Biochemist: The target is YuaI, a putative N-acetyltransferase from Pseudomonadota. The site spans helices, strands and loops, mixing aromatic and charged side chains. Our binder is a nanobody, and numbering runs sequentially along each chain.

Target: MALLAVSYFSLVSYKTLAIMQIAHAAPEDARAVAEIHVDAWRSAYSRILPADYLASLSIGKREEMWKNIIEAGQTELLLAKDGGTVLGWVSFGACRDKDAPPSQAELWAIYVAPNNWFKGVGRQLWLRARELLSQQGYSTCSLWVFAENEPAIRFYKANGFEADTLPPEEFELGGRQLQELRYVCRIDTQSSELLDL

Starting nanobody: EVQLVESGGGVVQPGGSLRLSCAASGFTLSKNPMYWYRQAAGIERELIASIRSSGSTYYVDSVKGRFTISRDNSENTMYLQMNSLRAEDTGLYYCTAPNPEFGPPTFIDAGYWGQGTLVTVSS

Predicted complex (target, then binder):
């Protein structure tokens, strides 16, 4: 589900981080959110989903959905921007799983435009989301990830997520039978710098 | 395009039975999780039952033992057999499925929804 890939902190990225701004999305940002969503899927899932399915993805349908989600206010959606350019986004909120305690949040999705991968954007988006979730009183955060999305799983493990004992959810997408796995992390014990904040 | 169409709702007396149907097109029921939700007047939609692609089922406590979810793969149709109906079962019943393009299996707000079929249990 969520993707990313991040191995970054190149010397060039220091200046990028200094000017990157993270802000809440507004409904007019739905187009940029949808474009990144589709572009990231086409790049990240090229070995998981068929090429003709990925080519058929509709930016317009995703734009309409994200606009409705933003307007409804049921999730938070943050953008990472460099000037007027959206580099990536993260969506999160209360956990939607039927077995979730009230103190559990969910990382709904995180996507970075493919040309901005490996520059620390995904990590910065997650760190800001975690900070906000902690401030809102959540103690844990869950997510679902395609079982075959090894780069995303590595990113989540590096950020403190561990596989849950819940069975995989199986479904069909693009003519393929897929599985999603749930991962969970504690957001109040991640980093000593975050704990000191 | 994915479409889910519910049918089989109606008016019944307490203690009666109904069978709801959910016909799917553009979507293979047996390969995906499927859900039944209901919405009583003035209340948010609530999950009442689900079936995984494996055939495993889940029911909320208020319907457990009275409702049975099933499917017919050859007709690409899901059913909800509702027995021992009570007044509090009155509401609009939806079949739904997640849309994995937009989130995890539990992000049903962005999923596929039917138009609903009304069940009224009146004394």
């Amino acid at each position: 589900m969520a993707l990313l890939a991040v191995s970054y902190f190149s010397l060039v990225s220091y200046k990028t981080l200094a000017i990157m701004q993270i802000a809440h999305a507004a409904p007019e940002d739905a187009r940029a959110v949808a474009e990144i969503h589709v572009d990231a899927w086409r790049s990240a899932y090229s070995r998981i989903l068929p090429a003709d399915y990925l080519a058929s993805l509709s930016i317009g349908k995703r734009e309409e959905m994200w606009k409705n989600i933003i307007e409804a206010g049921q999730t938070e959606l943050l953008l990472a921007k460099d000037g007027g350019t959206v580099l990536g986004w993260v969506s999160f909120g209360a956990c939607r799983d039927k077995d979730a305690p009230p103190s559990q949040a969910e990382l709904w999705a995180i996507y970075v435009a493919p040309n901005n991968w490996f520059k620390g954007v995904g990590r910065q988006l997650w760190l800001r989301a975690r900070e906000l979730l902690s401030q809102q009183g959540y103690s844990t955060c869950s997510l679902w990830v395609f079982a075959e999305n090894e780069p995303a799983i590595r990113f989540y493990k590096a950020n403190g997520f561990e596989a849950d004992t819940l069975p995989p959810e199986e479904f069909e997408l693009g003519g393929r039978q897929l599985q999603e796995l749930r991962y969970v992390c504690r957001i109040d014990t991640q980093s000593s710098e975050l704990l000191d904040l | 395009e994915v479409q889910l169409v519910e049918s089989g709702g109606g008016v019944v007396q307490p203690g009666g039975s109904l069978r709801l149907s959910c016909a799917a097109s553009g979507f293979t029921l047996s390969k995906n999780p499927m859900y039944w939700y209901r919405q009583a007047a003035g209340i948010e939609r609530e999950l009442i039952a689900s079936i995984r692609s494996s055939g495993s089922t889940y029911y909320v406590d208020s319907v457990k033992g009275r409702f049975t979810i099933s499917r017919d793969n050859s007709e690409n149709t899901m059913y909800l057999q509702m027995n021992s109906l009570r007044a509090e079962d009155t509401g609009l019943y939806y079949c739904t499925a997640p849309n994995p393009e937009f989130g995890p299996p539990t992000f049903i707000d962005a999923g596929y929804w039917g138009q609903g079929t009304l069940v009224t249990v009146s004394s």

Structural biologist: Every structure and outcome here is computed, and none is confirmed by experiment. Each trial is compared with the best design so far, the template.

Biochemist: Would I regret ordering K31I+P100L?

Structural biologist: Probably; predicted binding gets worse. In CDR1, Lys31 forms a salt bridge with target Glu172, while Pro100 in CDR3 rests against target Phe171 and Leu173. Isoleucine cannot keep that bridge, but the variant has no reliable pose, and either mutation could be responsible.

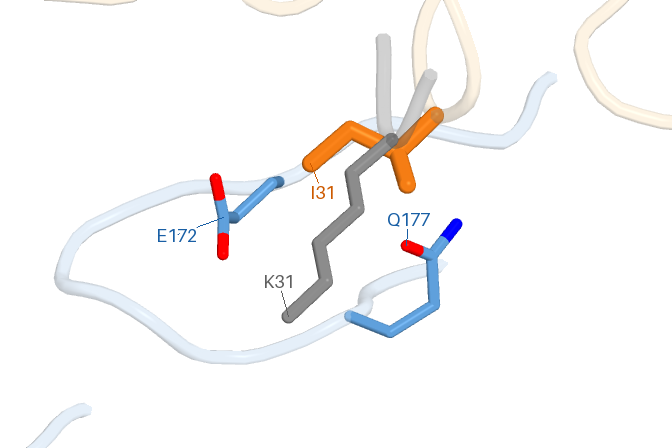
K31I beside target Glu172 and Gln177, with the old side chain gray, the new one orange and target residues blue. Throughout, dashed lines are the polar contacts of just the one model drawn; only those that persist from model to model count as bonds in the text.

Biochemist: Does P33A+P100S make this a weaker binder?

Structural biologist: Yes, much weaker in the prediction. Binder Pro33 only grazes target residues 169 to 171. Polar serine may suit Pro100's hydrophobic neighbors poorly, though no dependable pose emerges to support that.

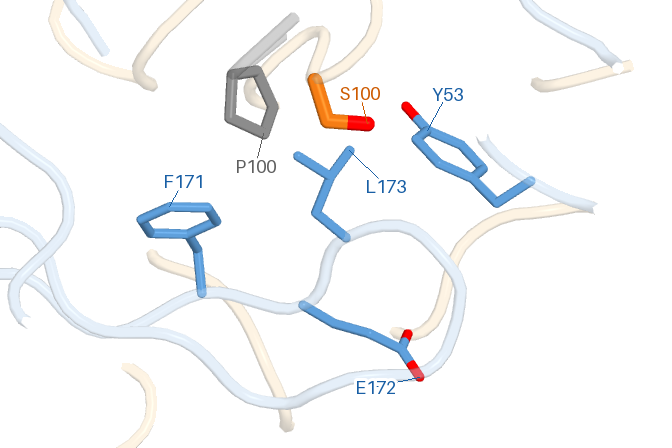
P100S, overlaid on the earlier pose, near target Phe171 and Leu173.

Biochemist: How does S54A+D109E look for binding?

Structural biologist: Promising: modelled binding improves, and both mutations enter the template. Binder position 54 makes no steady contact either way. Asp109 only brushes target Gln74, whereas Glu109 packs against target Ile69 and Gln74 and pairs with Arg96. The longer acid's reach plausibly helps, although it isn't tested alone.

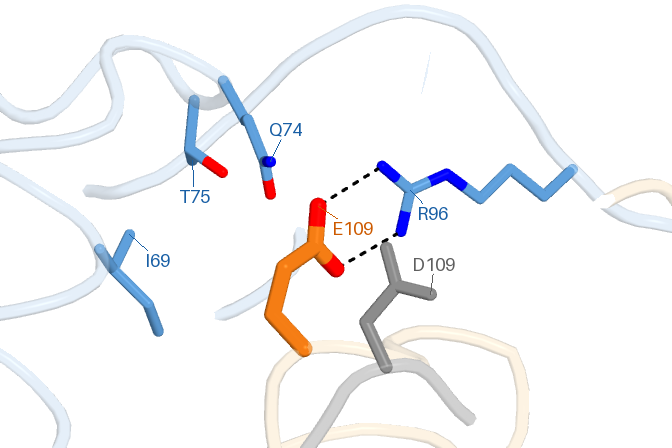
D109E with target Ile69, Gln74 and Arg96.

Biochemist: What is the expected effect of F107Q?

Structural biologist: It is expected to diminish binding. In CDR3, Phe107 lies against target Trp66, Ile69 and Trp108. Glutamine instead meets target Arg96 and hydrogen-bonds to Glu106, apparently too little compensation for the lost hydrophobic packing.

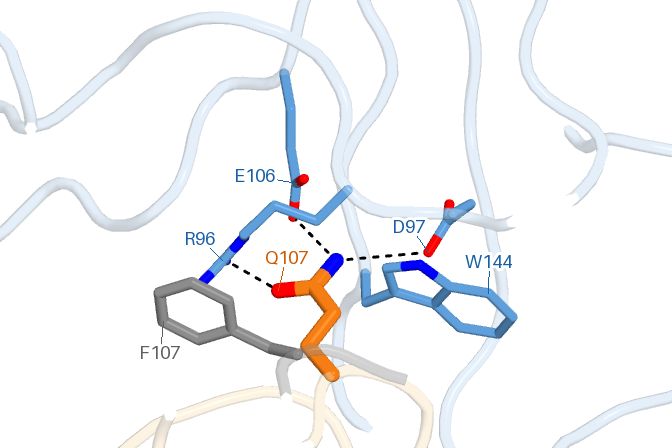
F107Q near target Arg96 and Glu106, with the old binder overlaid on the new pose.

Biochemist: Would N32S count as affinity-maturing?

Structural biologist: Yes, predicted affinity rises, so Ser32 is carried forward. Asn32 touches target Phe171 and hydrogen-bonds to the Glu172 backbone; serine merely skims Glu170. Binder Lys31 also loses its bridge, while Arg52 gains one with target Asp99. The smaller residue may let the binder settle differently, but the local contacts don't explain the gain.

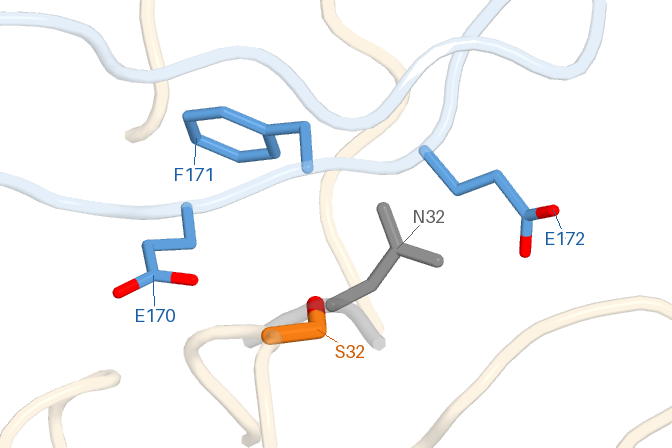
N32S beside target Glu170, Phe171 and Glu172.

Biochemist: Is F102E something I'd regret ordering?

Structural biologist: Probably; computed binding gets far worse. CDR3's Phe102 leans on the target helix bearing Lys61, Arg62 and Met65. Glutamate keeps the last two contacts and even forms a salt bridge with Arg62, suggesting that broad nonpolar surface matters more here than complementary charge.

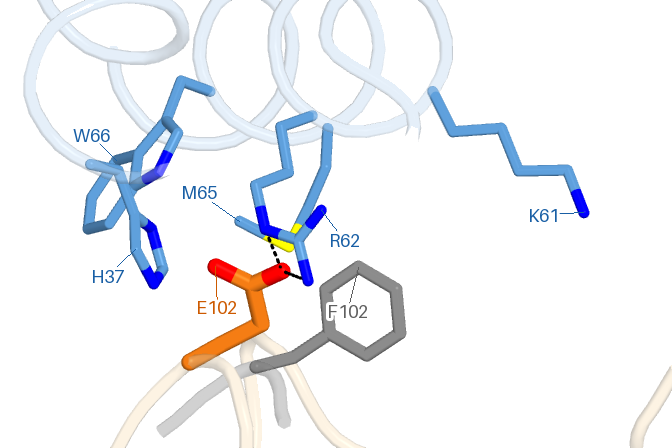
F102E against target Lys61, Arg62 and Met65.

Biochemist: Does E101W weaken the binder?

Structural biologist: Yes, it is predicted to be far weaker, with no trustworthy pose. Binder Glu101 hydrogen-bonds to target Tyr53, touches Leu57 and pairs with Arg62. Tryptophan removes the charge and may be too bulky.

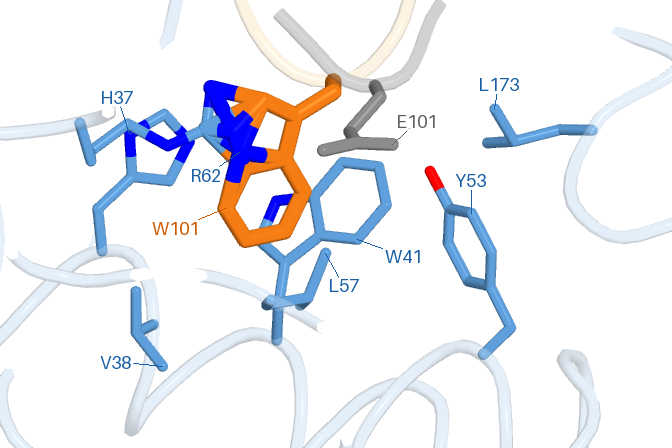
E101W among target Tyr53, Leu57 and Arg62.

Biochemist: How does E109V look?

Structural biologist: Poor; modelled binding deteriorates sharply, and the binder cannot be placed reliably. Short, nonpolar valine cannot replace Glu109's salt bridge to target Arg96, which supports the idea that this pairing matters.

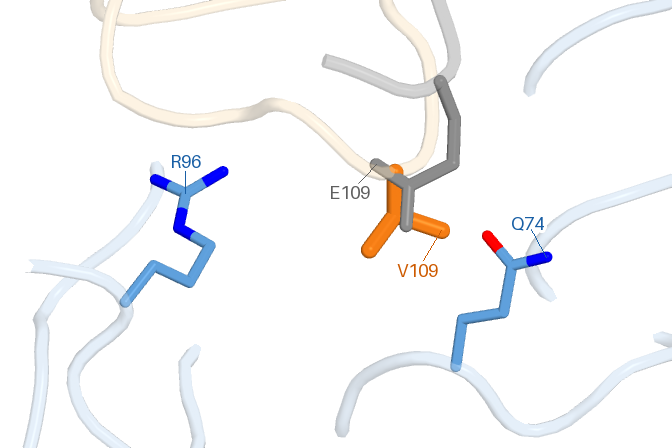
E109V near target Gln74 and Arg96.

Biochemist: What should I expect from F107R?

Structural biologist: Greatly diminished binding is predicted. In this template Phe107 contacts target Met65, Ile69 and Trp108. Arginine trades those for target Trp144 and a salt bridge with Asp97. As with glutamine, a new polar interaction seems a poor substitute for the ring's packing.

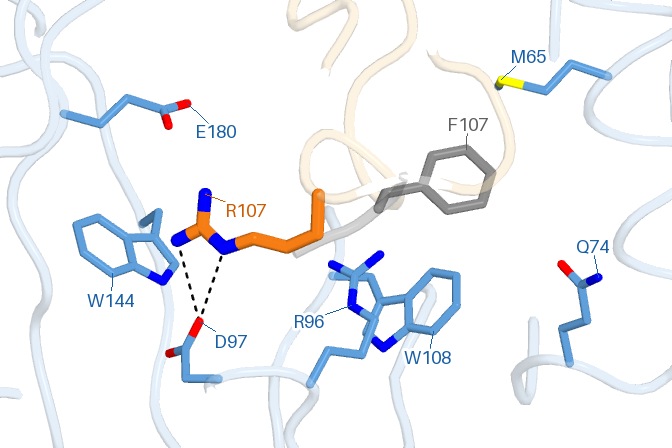
F107R with target Met65, Asp97, Trp108 and Trp144.

Biochemist: Would S32Y+A54S mature affinity?

Structural biologist: No, it severely erodes predicted affinity and leaves the pose uncertain. Binder Ser32 hardly reaches target Glu170, and Ala54 now sits against target Pro167. Tyrosine might crowd the interface, or serine suit that proline less well; this trial can't separate them.

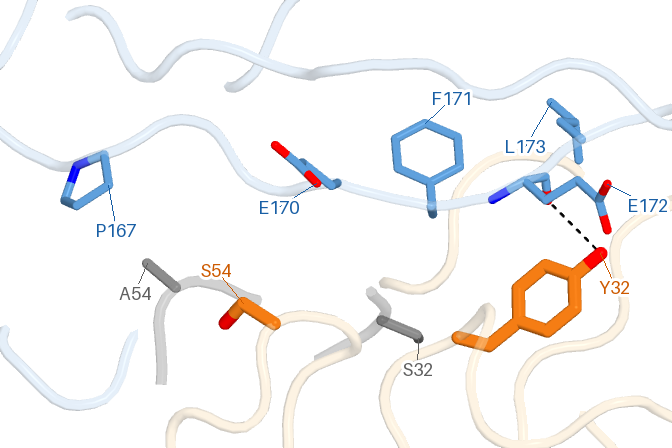
S32Y+A54S near target Pro167, Glu170 and Phe171.

Biochemist: Would I regret ordering P33L+S50R?

Structural biologist: No, it improves predicted binding and becomes the template. Leu33 keeps proline's contact with target Glu169 but loses Phe171. In CDR2, Ser50 has no steady partner, whereas Arg50 forms salt bridges with target Asp97 and Asp99. A long cation suits that acidic loop, though the gain belongs to both mutations together.

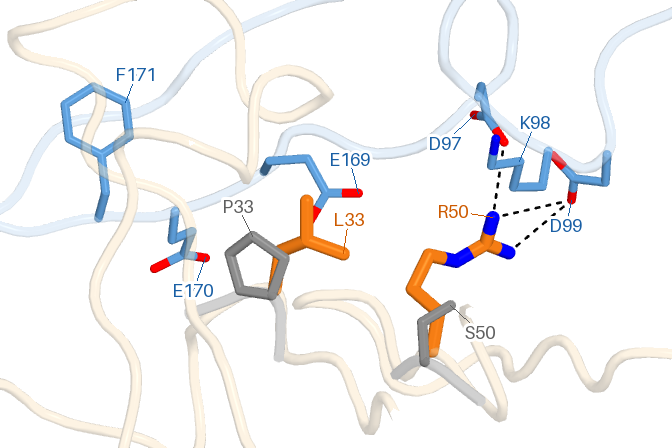
P33L+S50R with target Asp97, Asp99, Glu169 and Phe171.

Biochemist: Does S53T make it a weaker binder?

Structural biologist: Yes, far weaker as modelled. CDR2's Ser53 nestles against target Glu169 and Glu170, hydrogen-bonding to the former and to the latter's backbone. Threonine keeps a hydroxyl, but its extra methyl may disturb this close fit. No reliable pose shows how.

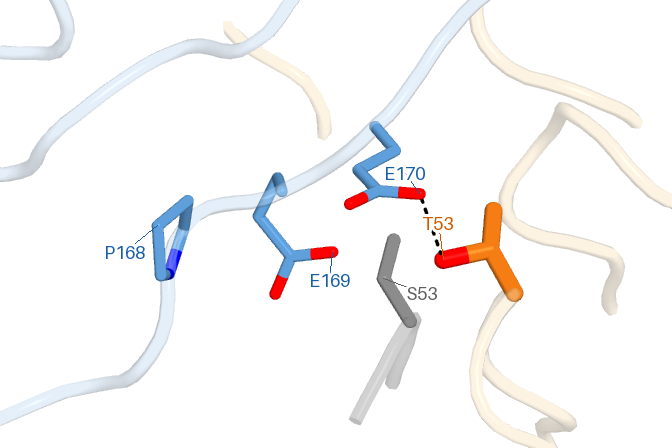
S53T beside target Pro168, Glu169 and Glu170.

Biochemist: How does P100I+E109Y look for binding?

Structural biologist: Poor; computed binding falls steeply, with no convincing placement. Tyrosine forfeits the salt bridge to target Arg96, while isoleucine replaces the rigid proline against target Phe171 and Leu173. Either could hurt.

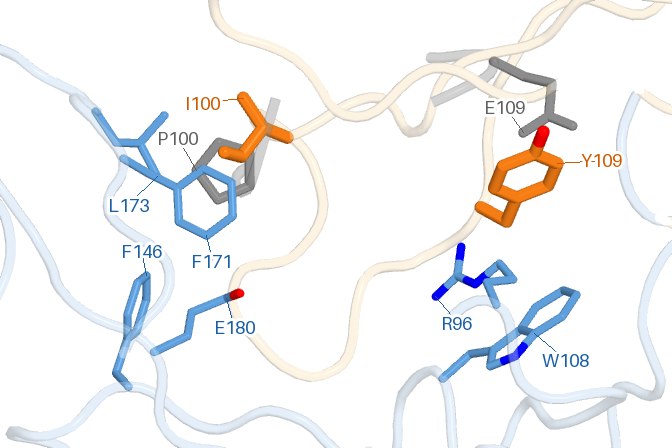
P100I+E109Y with target Arg96, Phe171 and Leu173.

Biochemist: Briefly, what is the expected effect of R50S+S53T?

Structural biologist: It is expected to diminish binding greatly. Ser50 loses the bridges to target Asp97 and Asp99. Thr53 hydrogen-bonds to target Glu170 but lacks serine's hold on Glu169. Since S53T alone is already very costly, the share due to losing arginine is unclear.

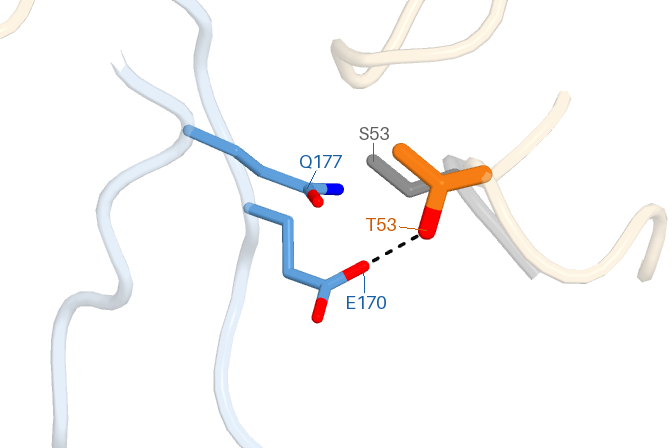
S53T near target Glu170 and Gln177, with the old binder overlaid on the new pose.

Biochemist: Would S53R+F102M be considered affinity-maturing?

Structural biologist: No, predicted affinity erodes badly, and the pose is unresolved. Arginine may not fit where Ser53 meets target Glu169 and Glu170, despite its favorable charge. Flexible methionine may also cover target Arg62 and Met65 less well than Phe102 does.

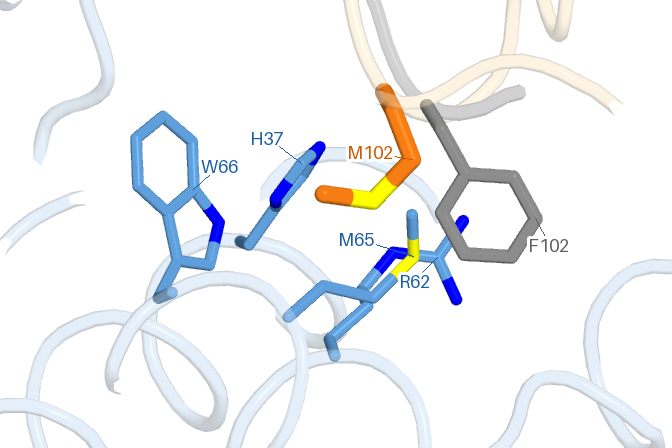
F102M beside target Arg62 and Met65.

Biochemist: Is L33K+S53K an order I'd regret?

Structural biologist: Probably; modelled binding gets much worse, without a credible pose. Binder Leu33 and Ser53 both touch target Glu169, so lysines look complementary. Yet every variant replacing Ser53 fares badly, suggesting that fit outweighs charge there, although Lys33 may contribute.

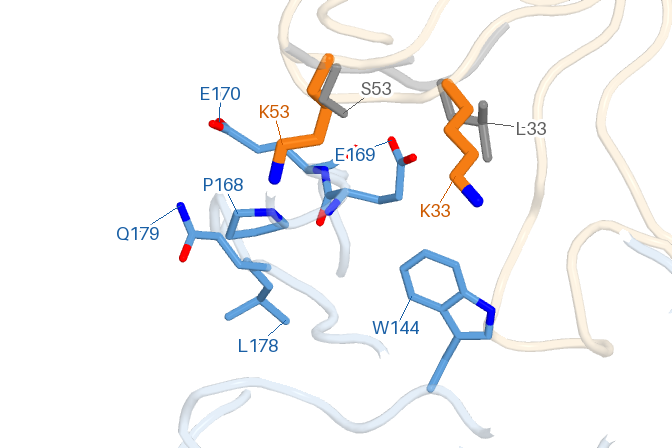
L33K+S53K, overlaid on the earlier pose, near target Glu169 and Glu170.

Biochemist: Which design comes out best?

Structural biologist: The one carrying N32S+P33L+S50R+S54A+D109E. It is predicted to bind far better than the starting nanobody, with a confidently modelled interface.

Final sequence: EVQLVESGGGVVQPGGSLRLSCAASGFTLSKSLMYWYRQAAGIERELIARIRSAGSTYYVDSVKGRFTISRDNSENTMYLQMNSLRAEDTGLYYCTAPNPEFGPPTFIEAGYWGQGTLVTVSS

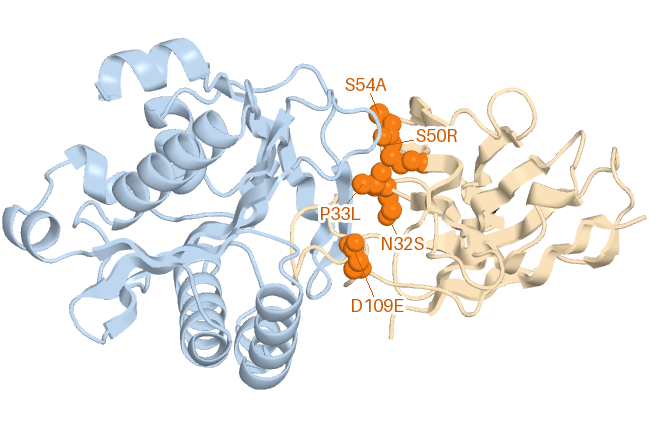
The final complex, with the target pale blue, the binder pale orange and side chains differing from the start as orange spheres.

Biochemist: So what does this target want from a binder?

Structural biologist: The predictions favor a CDR3 combining nonpolar rings with well-placed acids. Phe102 and Phe107 cover the target helix around Met65, Pro100 meets target Phe171 and Leu173, and Pro104 and Pro105, neither varied here, lie against target Trp144. Glu101 and Glu109 pair with target Arg62 and Arg96 respectively.

In CDR2, they favor Arg50 and Arg52 facing target Asp97 and Asp99, with small, hydrogen-bonding Ser53 at target Glu169 and Glu170. Serine is also preferred at binder position 32, while Leu33 and Ala54, like Arg50, arrive only in paired mutations.

They argue against polar replacements for either phenylalanine, uncharged residues at binder positions 101 and 109, enlarging Ser53 and, less certainly, replacing Pro100. A new salt bridge appears worthwhile where it adds to the hydrophobic packing, and a poor trade where it replaces an aromatic ring.